Substitutions in a minibinder against an IstB-like ATP-binding domain

The target was an IstB-like ATP-binding domain-containing protein from Streptosporangiaceae. Its site combined short helices, neighbouring strands and connecting loops, and the binder was a 69-residue protein with a sheet and a helix. Every structure and outcome here was computed, and none was measured in an assay.

Target sequence: MTDDPNGLAEWHAERRRKRVADFHARRPVRLRTSGQLHPDIAEWGSRLFDHTAGNLILLGPTGTGKSWSTWEVMERTLKAGYMGEIAMRSQAEWQEIVGPPADREGLAKMRDVDVLALDDFGTFRAEEWQRELLLPVIDARWANGRPTIITTNLPELGERLGPRIASRLADNATAVALGGPDLRAGR

Starting binder: PSALKIRIYADDGKLVIEVKNPKVTVEARRNDDGTYRVRVRKRGELVLDEIMDEDELNDFLIRMIRPMR

Here is the predicted structure of the unmutated complex.
């Protein structure tokens, strides 16, 4: 009994359970409902493990179905053992990060985290100075293959963030339309 | 499983949104007045050529992206 292999394995399992619990604790209460995750979103999540996931763009009417799907796919991915760092940002949170004043540490985390989720991105009417702060973040994520989940509407994305940011976000993206009969639990 | 491809870019300074799957290509080109010229091709054949405002285009793209028969 000189080695402790079961203790090491148990330690890793406990770390994973803690990551899942911490993520769930940050998940908004209204979004903790049960529901069916769109199969294309689930497949996108599975591609995180072999680094073949591009960005994920969720489209649809105003509601919680897009936000629910974002939290659900990431929680399921963590449960399946994903070890990458995840940052979830509501519209208010990422708007606060861009400022004024700009939160440089917050911007750096958005740039460098393995998976970033931006809720209601593109419904936000970005001023030119906000675009200048966001462009380096989005460009670096694109250049380094770091997946970003965006809940948005396509005309607004292009109109409000400009073609360069929108182009980077749409490049090789998985796009899923949610709405109407497909707005299930998580509304 | 059909691949869905989205491209958003500027062509001659005008915003273009393209949405493609194996059967259908949707191209929306922004006009100066904020409307969009929306052209839909089904297997290469032009089947729709209409002007839409931003809200109409958004609704149309959502419908085109959802798995409809």
């Amino acid at each position: 009994m000189t080695d402790d292999p079961n203790g090491l394995a148990e330690w890793h399992a406990e770390r994973r359970r803690k990551r899942v619990a911490d993520f769930h604790a940050r998940r908004p209460v209204r979004l903790r409902t049960s529901g069916q995750l769109h199969p294309d979103i689930a497949e996108w999540g599975s591609r995180l493990f072999d680094h073949t996931a591009g960005n994920l763009i969720l489209l649809g009417p105003t509601g919680t179905g897009k936000s629910w799907s974002t939290w659900e796919v990431m929680e399921r991915t963590l449960k399946a053992g994903y070890m990458g760092e995840i940052a979830m940002r509501s519209q208010a949170e990422w708007q606060e990060i861009v400022g004024p004043p700009a939160d440089r540490e917050g911007l750096a985390k958005m740039r460098d985290v393995d998976v970033l989720a931006l809720d209601d991105f593109g419904t936000f009417r970005a001023e030119e100075w906000q675009r200048e702060l966001l462009l380096p973040v989005i460009d670096a994520r694109w250049a380094n293959g770091r997946p970003t989940i965006i809940t948005t509407n396509l005309p607004e994305l292009g109109e409000r963030l400009g073609p360069r940011i929108a182009s980077r976000l749409a490049d090789n993206a998985t796009a899923v339309a949610l709405g109407g009969p497909d707005l299930r639990a998580g509304r | 499983p059909s691949a869905l491809k989205i491209r958003i870019y500027a062509d001659d300074g005008k915003l273009v949104i393209e949405v493609k799957n194996p059967k259908v290509t949707v191209e929306a080109r922004r006009n100066d007045d904020g409307t969009y010229r929306v052209r839909v091709r089904k297997r290469g054949e032009l089947v729709l050529d209409e002007i839409m405002d931003e809200d109409e285009l958004n609704d149309f793209l959502i419908r085109m992206i959802r798995p409809m028969r």

Each variant was made from the best design so far and compared with it. Substituted residues always belong to the binder, and the residues they touch belong to the target.

1. I6->V and N58->D changed a first-strand residue lying against target L154 and A175 and a helix residue against N153. The variant underperformed in silico and was dropped. It had no reliable pose, but a shorter hydrophobic side chain or an extra negative charge near an acidic site could have been responsible.

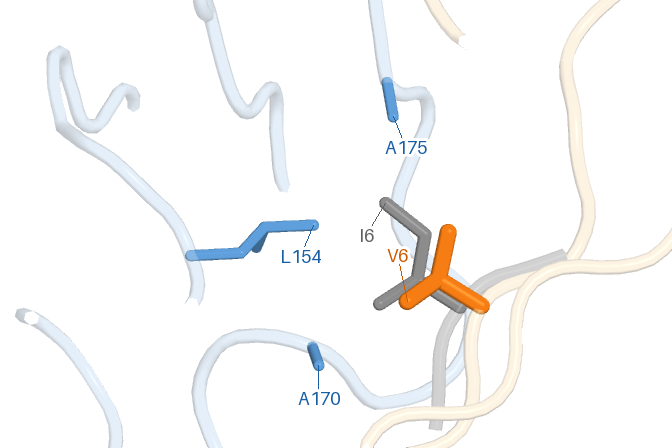
I6->V overlaid on the earlier pose near target L154, A170 and A175, with the old side chain gray, the new one orange and target residues blue. Each close-up shows one of several predicted models, with close polar atoms joined by dashes; the text counts only contacts that most of the models share.

2. Y9->R and L15->K replaced a tyrosine that grazed target P163 and a second-strand leucine packed against G158 and E159. Predicted binding was weaker, so the starting design stayed. No dependable placement emerged. Lysine might have paired with E159, but leucine's nonpolar bulk may have mattered more.

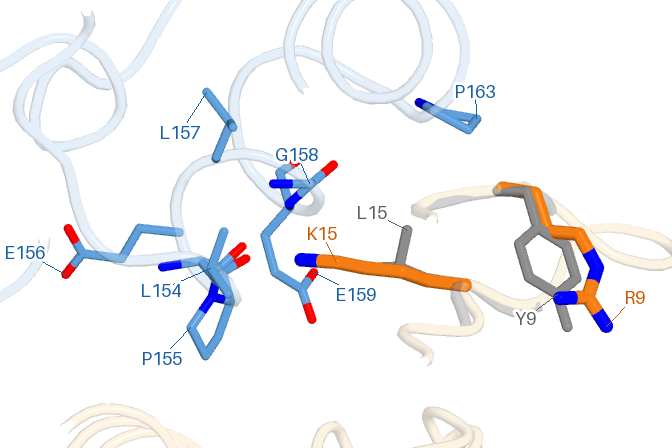
L15->K and Y9->R overlaid on the earlier pose, with target G158, E159 and P163.

3. I17->V, Y36->D and I62->L altered a strand contact with target L154 and P155, a hydrogen bond from the sheet to E159, and a helix contact with A177. Together they were expected to hurt and were discarded. The pose was uncertain, though aspartate would plausibly repel the glutamate that tyrosine had bonded to.

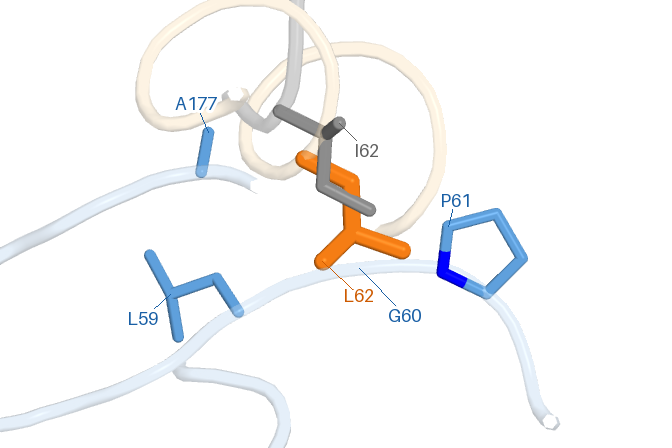
I62->L overlaid on the earlier pose near target L59, G60 and A177.

4. Y9->F removed a hydroxyl at the edge of target P163, while E54->G removed a helix glutamate that rested on P155, close to the likewise negative E156. This variant outperformed the start in silico, and both substitutions were kept. F9 and G54 only brushed P163 and P155, respectively, and binder I6 shifted from L154 toward A170. Relief of charge repulsion was a likely reason, although neither substitution was tested alone.

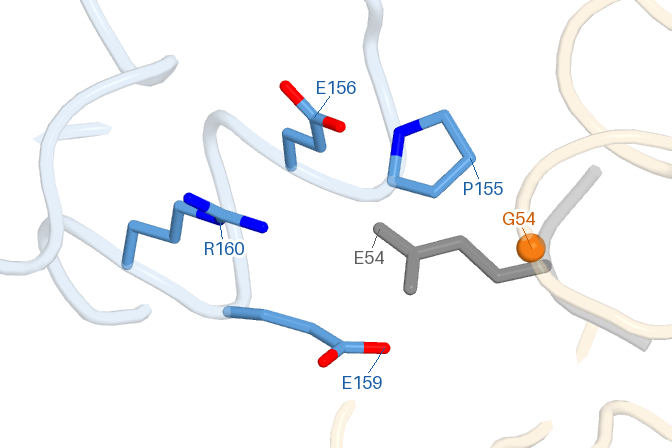
E54->G beside target P155, E156, E159 and R160.

5. I8->V, L15->F and R66->H affected a strand contact with target A166 and A170, the leucine on G158 and E159, and a helix arginine by then lying against D182. Predicted binding was much weaker, and none was retained. With no trustworthy pose, I could only infer that shrinking one sheet contact and enlarging another spoiled the fit.

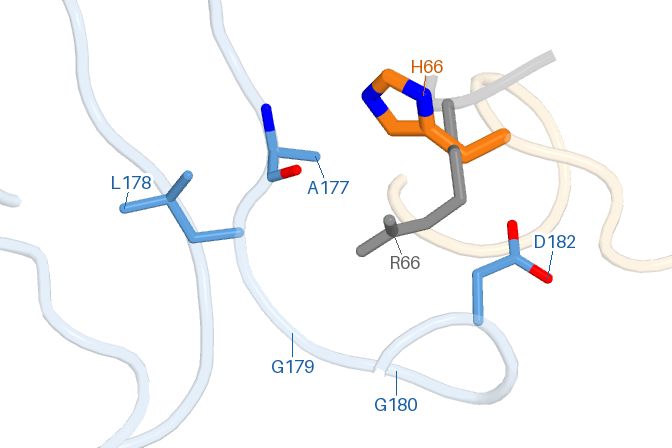
R66->H overlaid on the earlier pose near target A177 and D182.

6. L4->I, I6->W and I8->Y changed a loop residue skimming target A175, an isoleucine on A170, and another on A166 and A170. The set underperformed badly in silico and was dropped. It could not be placed with confidence, perhaps because aromatic rings were too large for the space over these alanines.

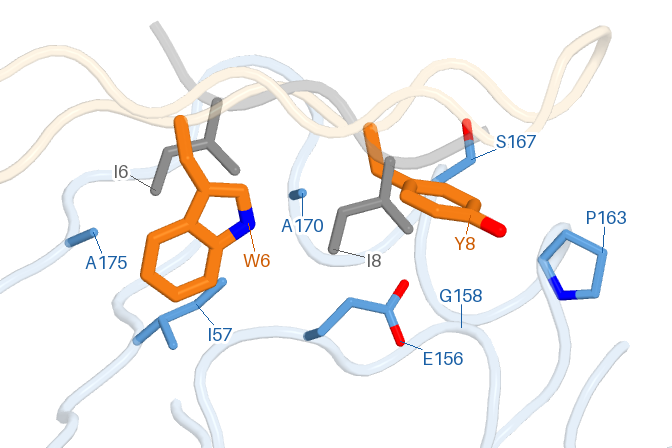
I8->Y and I6->W with target P163, S167, A170 and A175.

7. G54->K and R66->A replaced the glycine just reaching target P155 and the arginine against D182. Predicted binding was stronger, and both were carried forward. K54 lay against P155 and E156 and formed salt bridges with E156 and E159, despite the nearby positive R160. A66 only grazed A177. Charge complementarity probably helped, though the alanine's share was not separated.

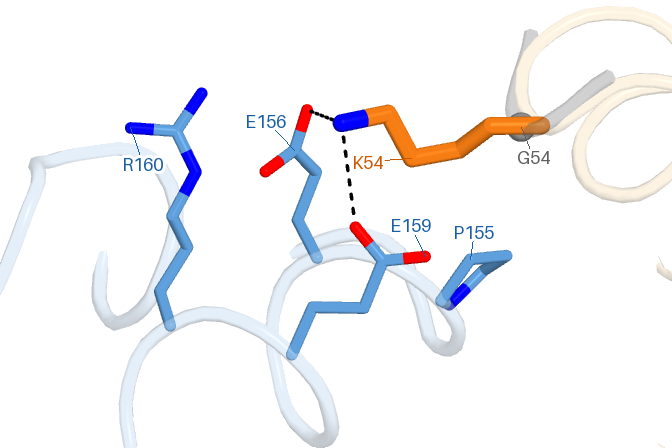
G54->K beside target P155, E156, E159 and R160.

8. I6->V and I65->V shortened a strand residue now touching target L154, A170 and A175 and a helix residue on A177. The pair was expected to hurt and was not kept. V6 held L154 and A170 but lost A175, and V65 scarcely reached A177. Thinner hydrophobic packing apparently outweighed a new hydrogen bond from binder S2 to target D40.

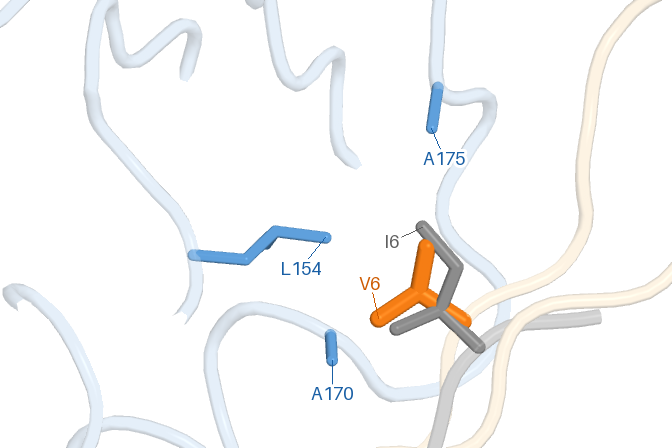
I6->V with target L154, A170 and A175.

9. N58->E and I62->V changed helix residues resting on target N153 and P155, and on G60, respectively. Much weaker binding was predicted, and the variant was discarded without a reliable pose. As in variant 1, an acid at position 58 may have suited the site poorly, but both times another substitution came with it.

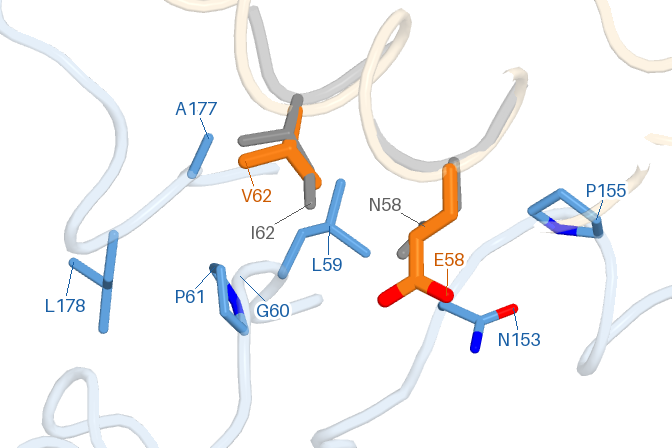
N58->E and I62->V overlaid on the earlier pose, with target G60, N153 and P155.

10. I17->R and I65->Y replaced the isoleucines against target L154 and P155 and against A177. The variant fell far behind in silico and was dropped. Its placement was unresolved. A charge on a nonpolar patch and a large ring in a snug position were both plausible causes.

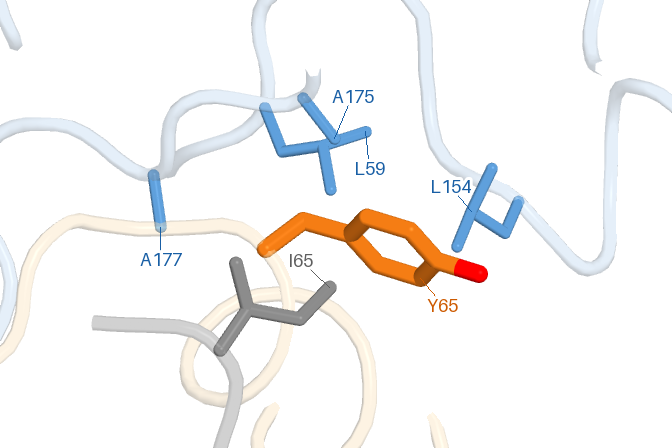
I65->Y overlaid on the earlier pose near target L59, L154, A175 and A177.

11. L57->V, I65->V and P67->R changed helix residues that packed against target P155, packed against A177 and grazed R184, respectively. This variant outperformed the best design so far by a wide margin in silico, and all three were kept. V57 stayed on P155, V65 now nestled against L59, A175 and A177, and R67 merely brushed L183. Removing proline may have let the helix end settle closer. Since V65 had made little contact in variant 8, its fit seemed to depend on the accompanying residues.

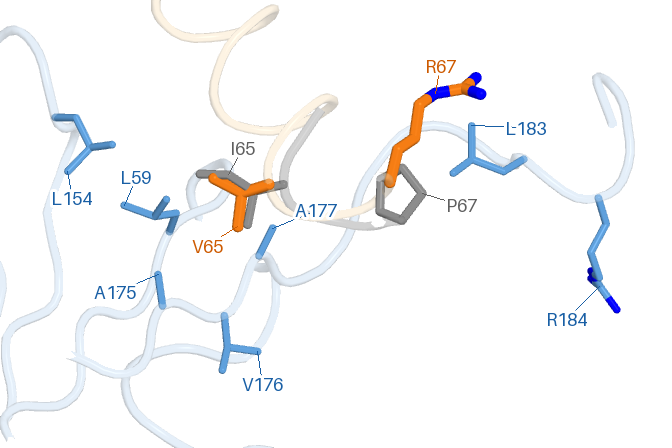
I65->V and P67->R with target L59, A175, A177, L183 and R184.

12. P1->W enlarged the terminal residue just touching target E43, and L15->A trimmed the leucine on G158 and E159. These were expected to hurt greatly and were not kept. No convincing pose was found. Lost packing at position 15 was a reasonable suspect, as every variant replacing that leucine had fared worse.

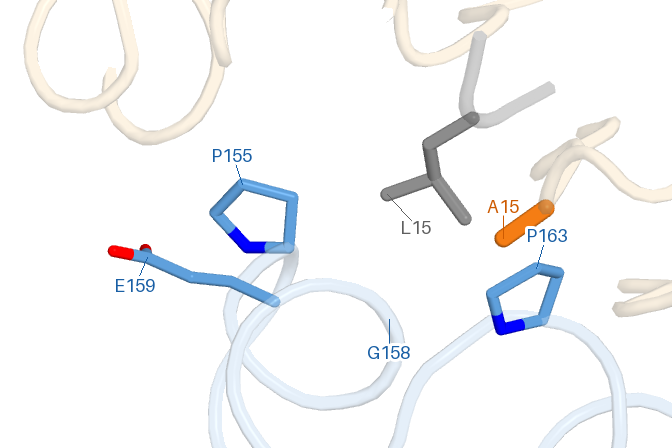
L15->A near target P155, G158, E159 and P163.

13. V57->L, R63->Y and V65->Q changed the valine on target P155, a helix arginine with no lasting contact, and the valine on L59, A175 and A177. Predicted binding fell sharply, and the variant was dropped. The pose was uncertain, but glutamine's polar amide would probably have matched that hydrophobic patch poorly.

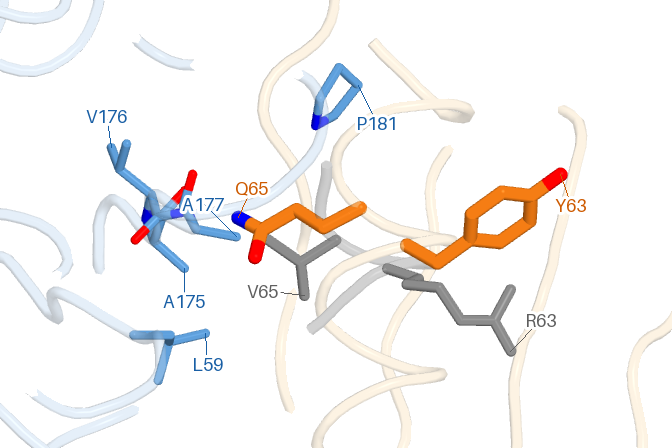
V65->Q and R63->Y with target L59, A175, A177 and P181.

14. V65->M and A66->S replaced that same valine on target L59, A175 and A177 and the alanine grazing A177. The pair strongly underperformed in silico and was discarded. M65 retained L59 and A175 but lost A177, while S66 remained marginal. Long, flexible methionine may have fitted less well than valine, though this small contact change hardly explained so large a drop.

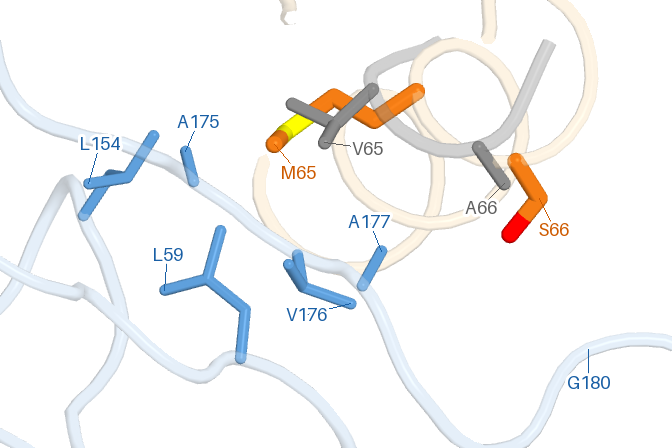
V65->M and A66->S with target L59, A175 and A177.

15. Y36->K, L61->W and V65->W replaced the tyrosine that lay on target P155 and hydrogen-bonded to E159, a helix leucine on P155, and the valine on L59, A175 and A177. Predicted binding was far weaker, so none was kept. There was no dependable pose; two tryptophans on one helix face may simply have crowded the target out.

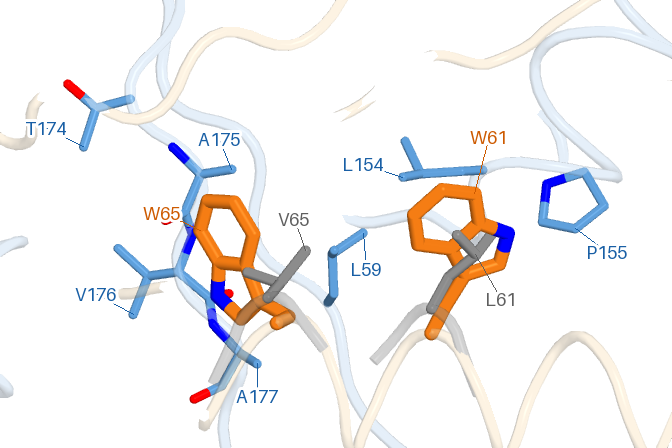
V65->W and L61->W overlaid on the earlier pose, with target L59, L154, P155 and A177.

16. A28->G, K54->S and L61->F changed a third-strand alanine without steady target contact, the lysine on P155 that paired with E159, and the leucine on P155. They were expected to hurt considerably and were dropped, with no reliable pose. Losing the salt bridge may have contributed, but glycine had been tolerated at position 54, so a loosened strand or the bulkier ring could also have mattered.

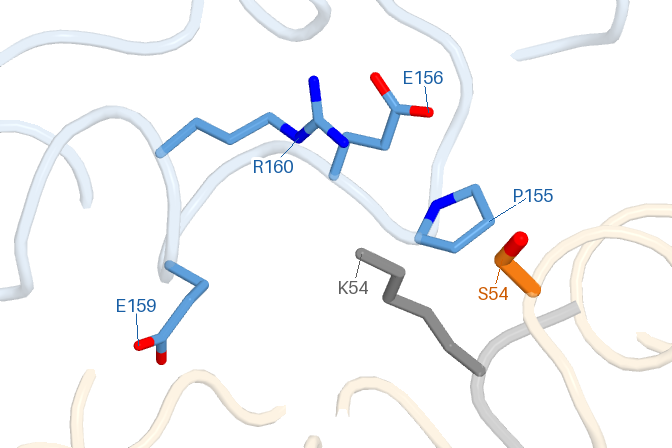
K54->S beside target P155, E156, E159 and R160.

17. I6->Q, R30->Y and R63->P replaced the isoleucine on target L154 and A175, a third-strand arginine salt-bridged to E159, and the helix arginine lacking steady contact. The variant did far worse in silico and was discarded. Its pose was unresolved. A polar group on a nonpolar patch, a lost charge pair and a proline within the helix were all possible causes.

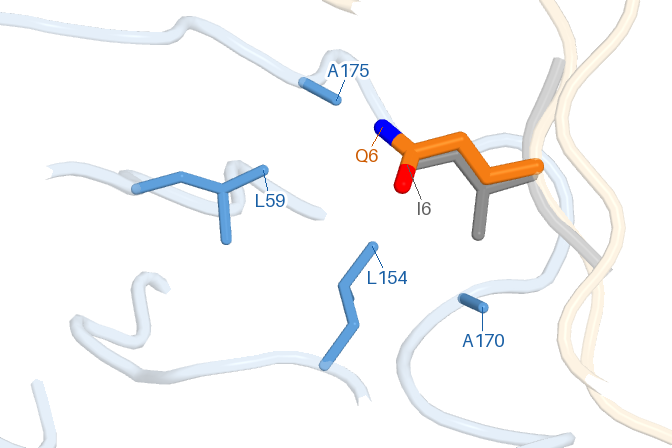
I6->Q overlaid on the earlier pose near target L59, L154, A170 and A175.

The best design overall was variant 11, carrying Y9->F, E54->K, L57->V, I65->V, R66->A and P67->R. Its predicted binding was far stronger than the start's, and its interface was modelled with confidence.

Final binder: PSALKIRIFADDGKLVIEVKNPKVTVEARRNDDGTYRVRVRKRGELVLDEIMDKDEVNDFLIRMVARMR

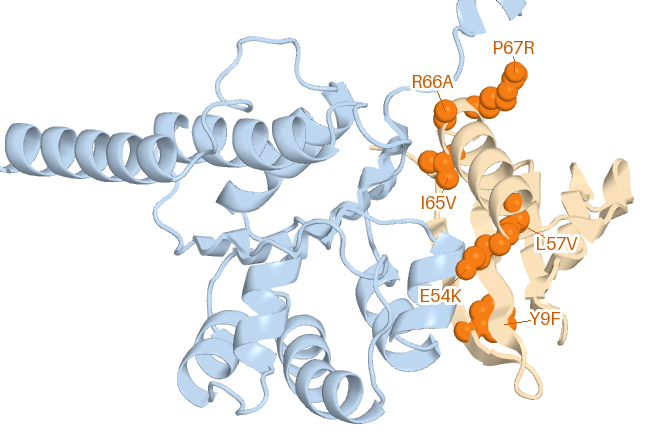
The final complex, with the target pale blue, the binder pale orange and the side chains that differ from the start as orange spheres.

The predictions favored modest aliphatic side chains over the target's nonpolar surface. On the binder's sheet, I6 covered L154 and A175, I8 covered A166 and A170, A10 met P163, L15 lay on G158 and E159, and I17 on L154 and P155. On its helix, V57 and L61 met P155, I62 met G60, and compact V65 fitted L59, A175 and A177.

Around that core, they favored positive or hydrogen-bonding groups: binder R30, Y36 and K54 at target E159, neutral N58 at N153, and R69 at D40. They disfavored variants with acids near target E156 and E159, large aromatics at binder positions 6, 8, 15, 61 or 65, polar or charged residues in the hydrophobic contacts, or shortened side chains at 6, 8, 15 or 17. Because substitutions always came in groups, each single-position preference remained an inference.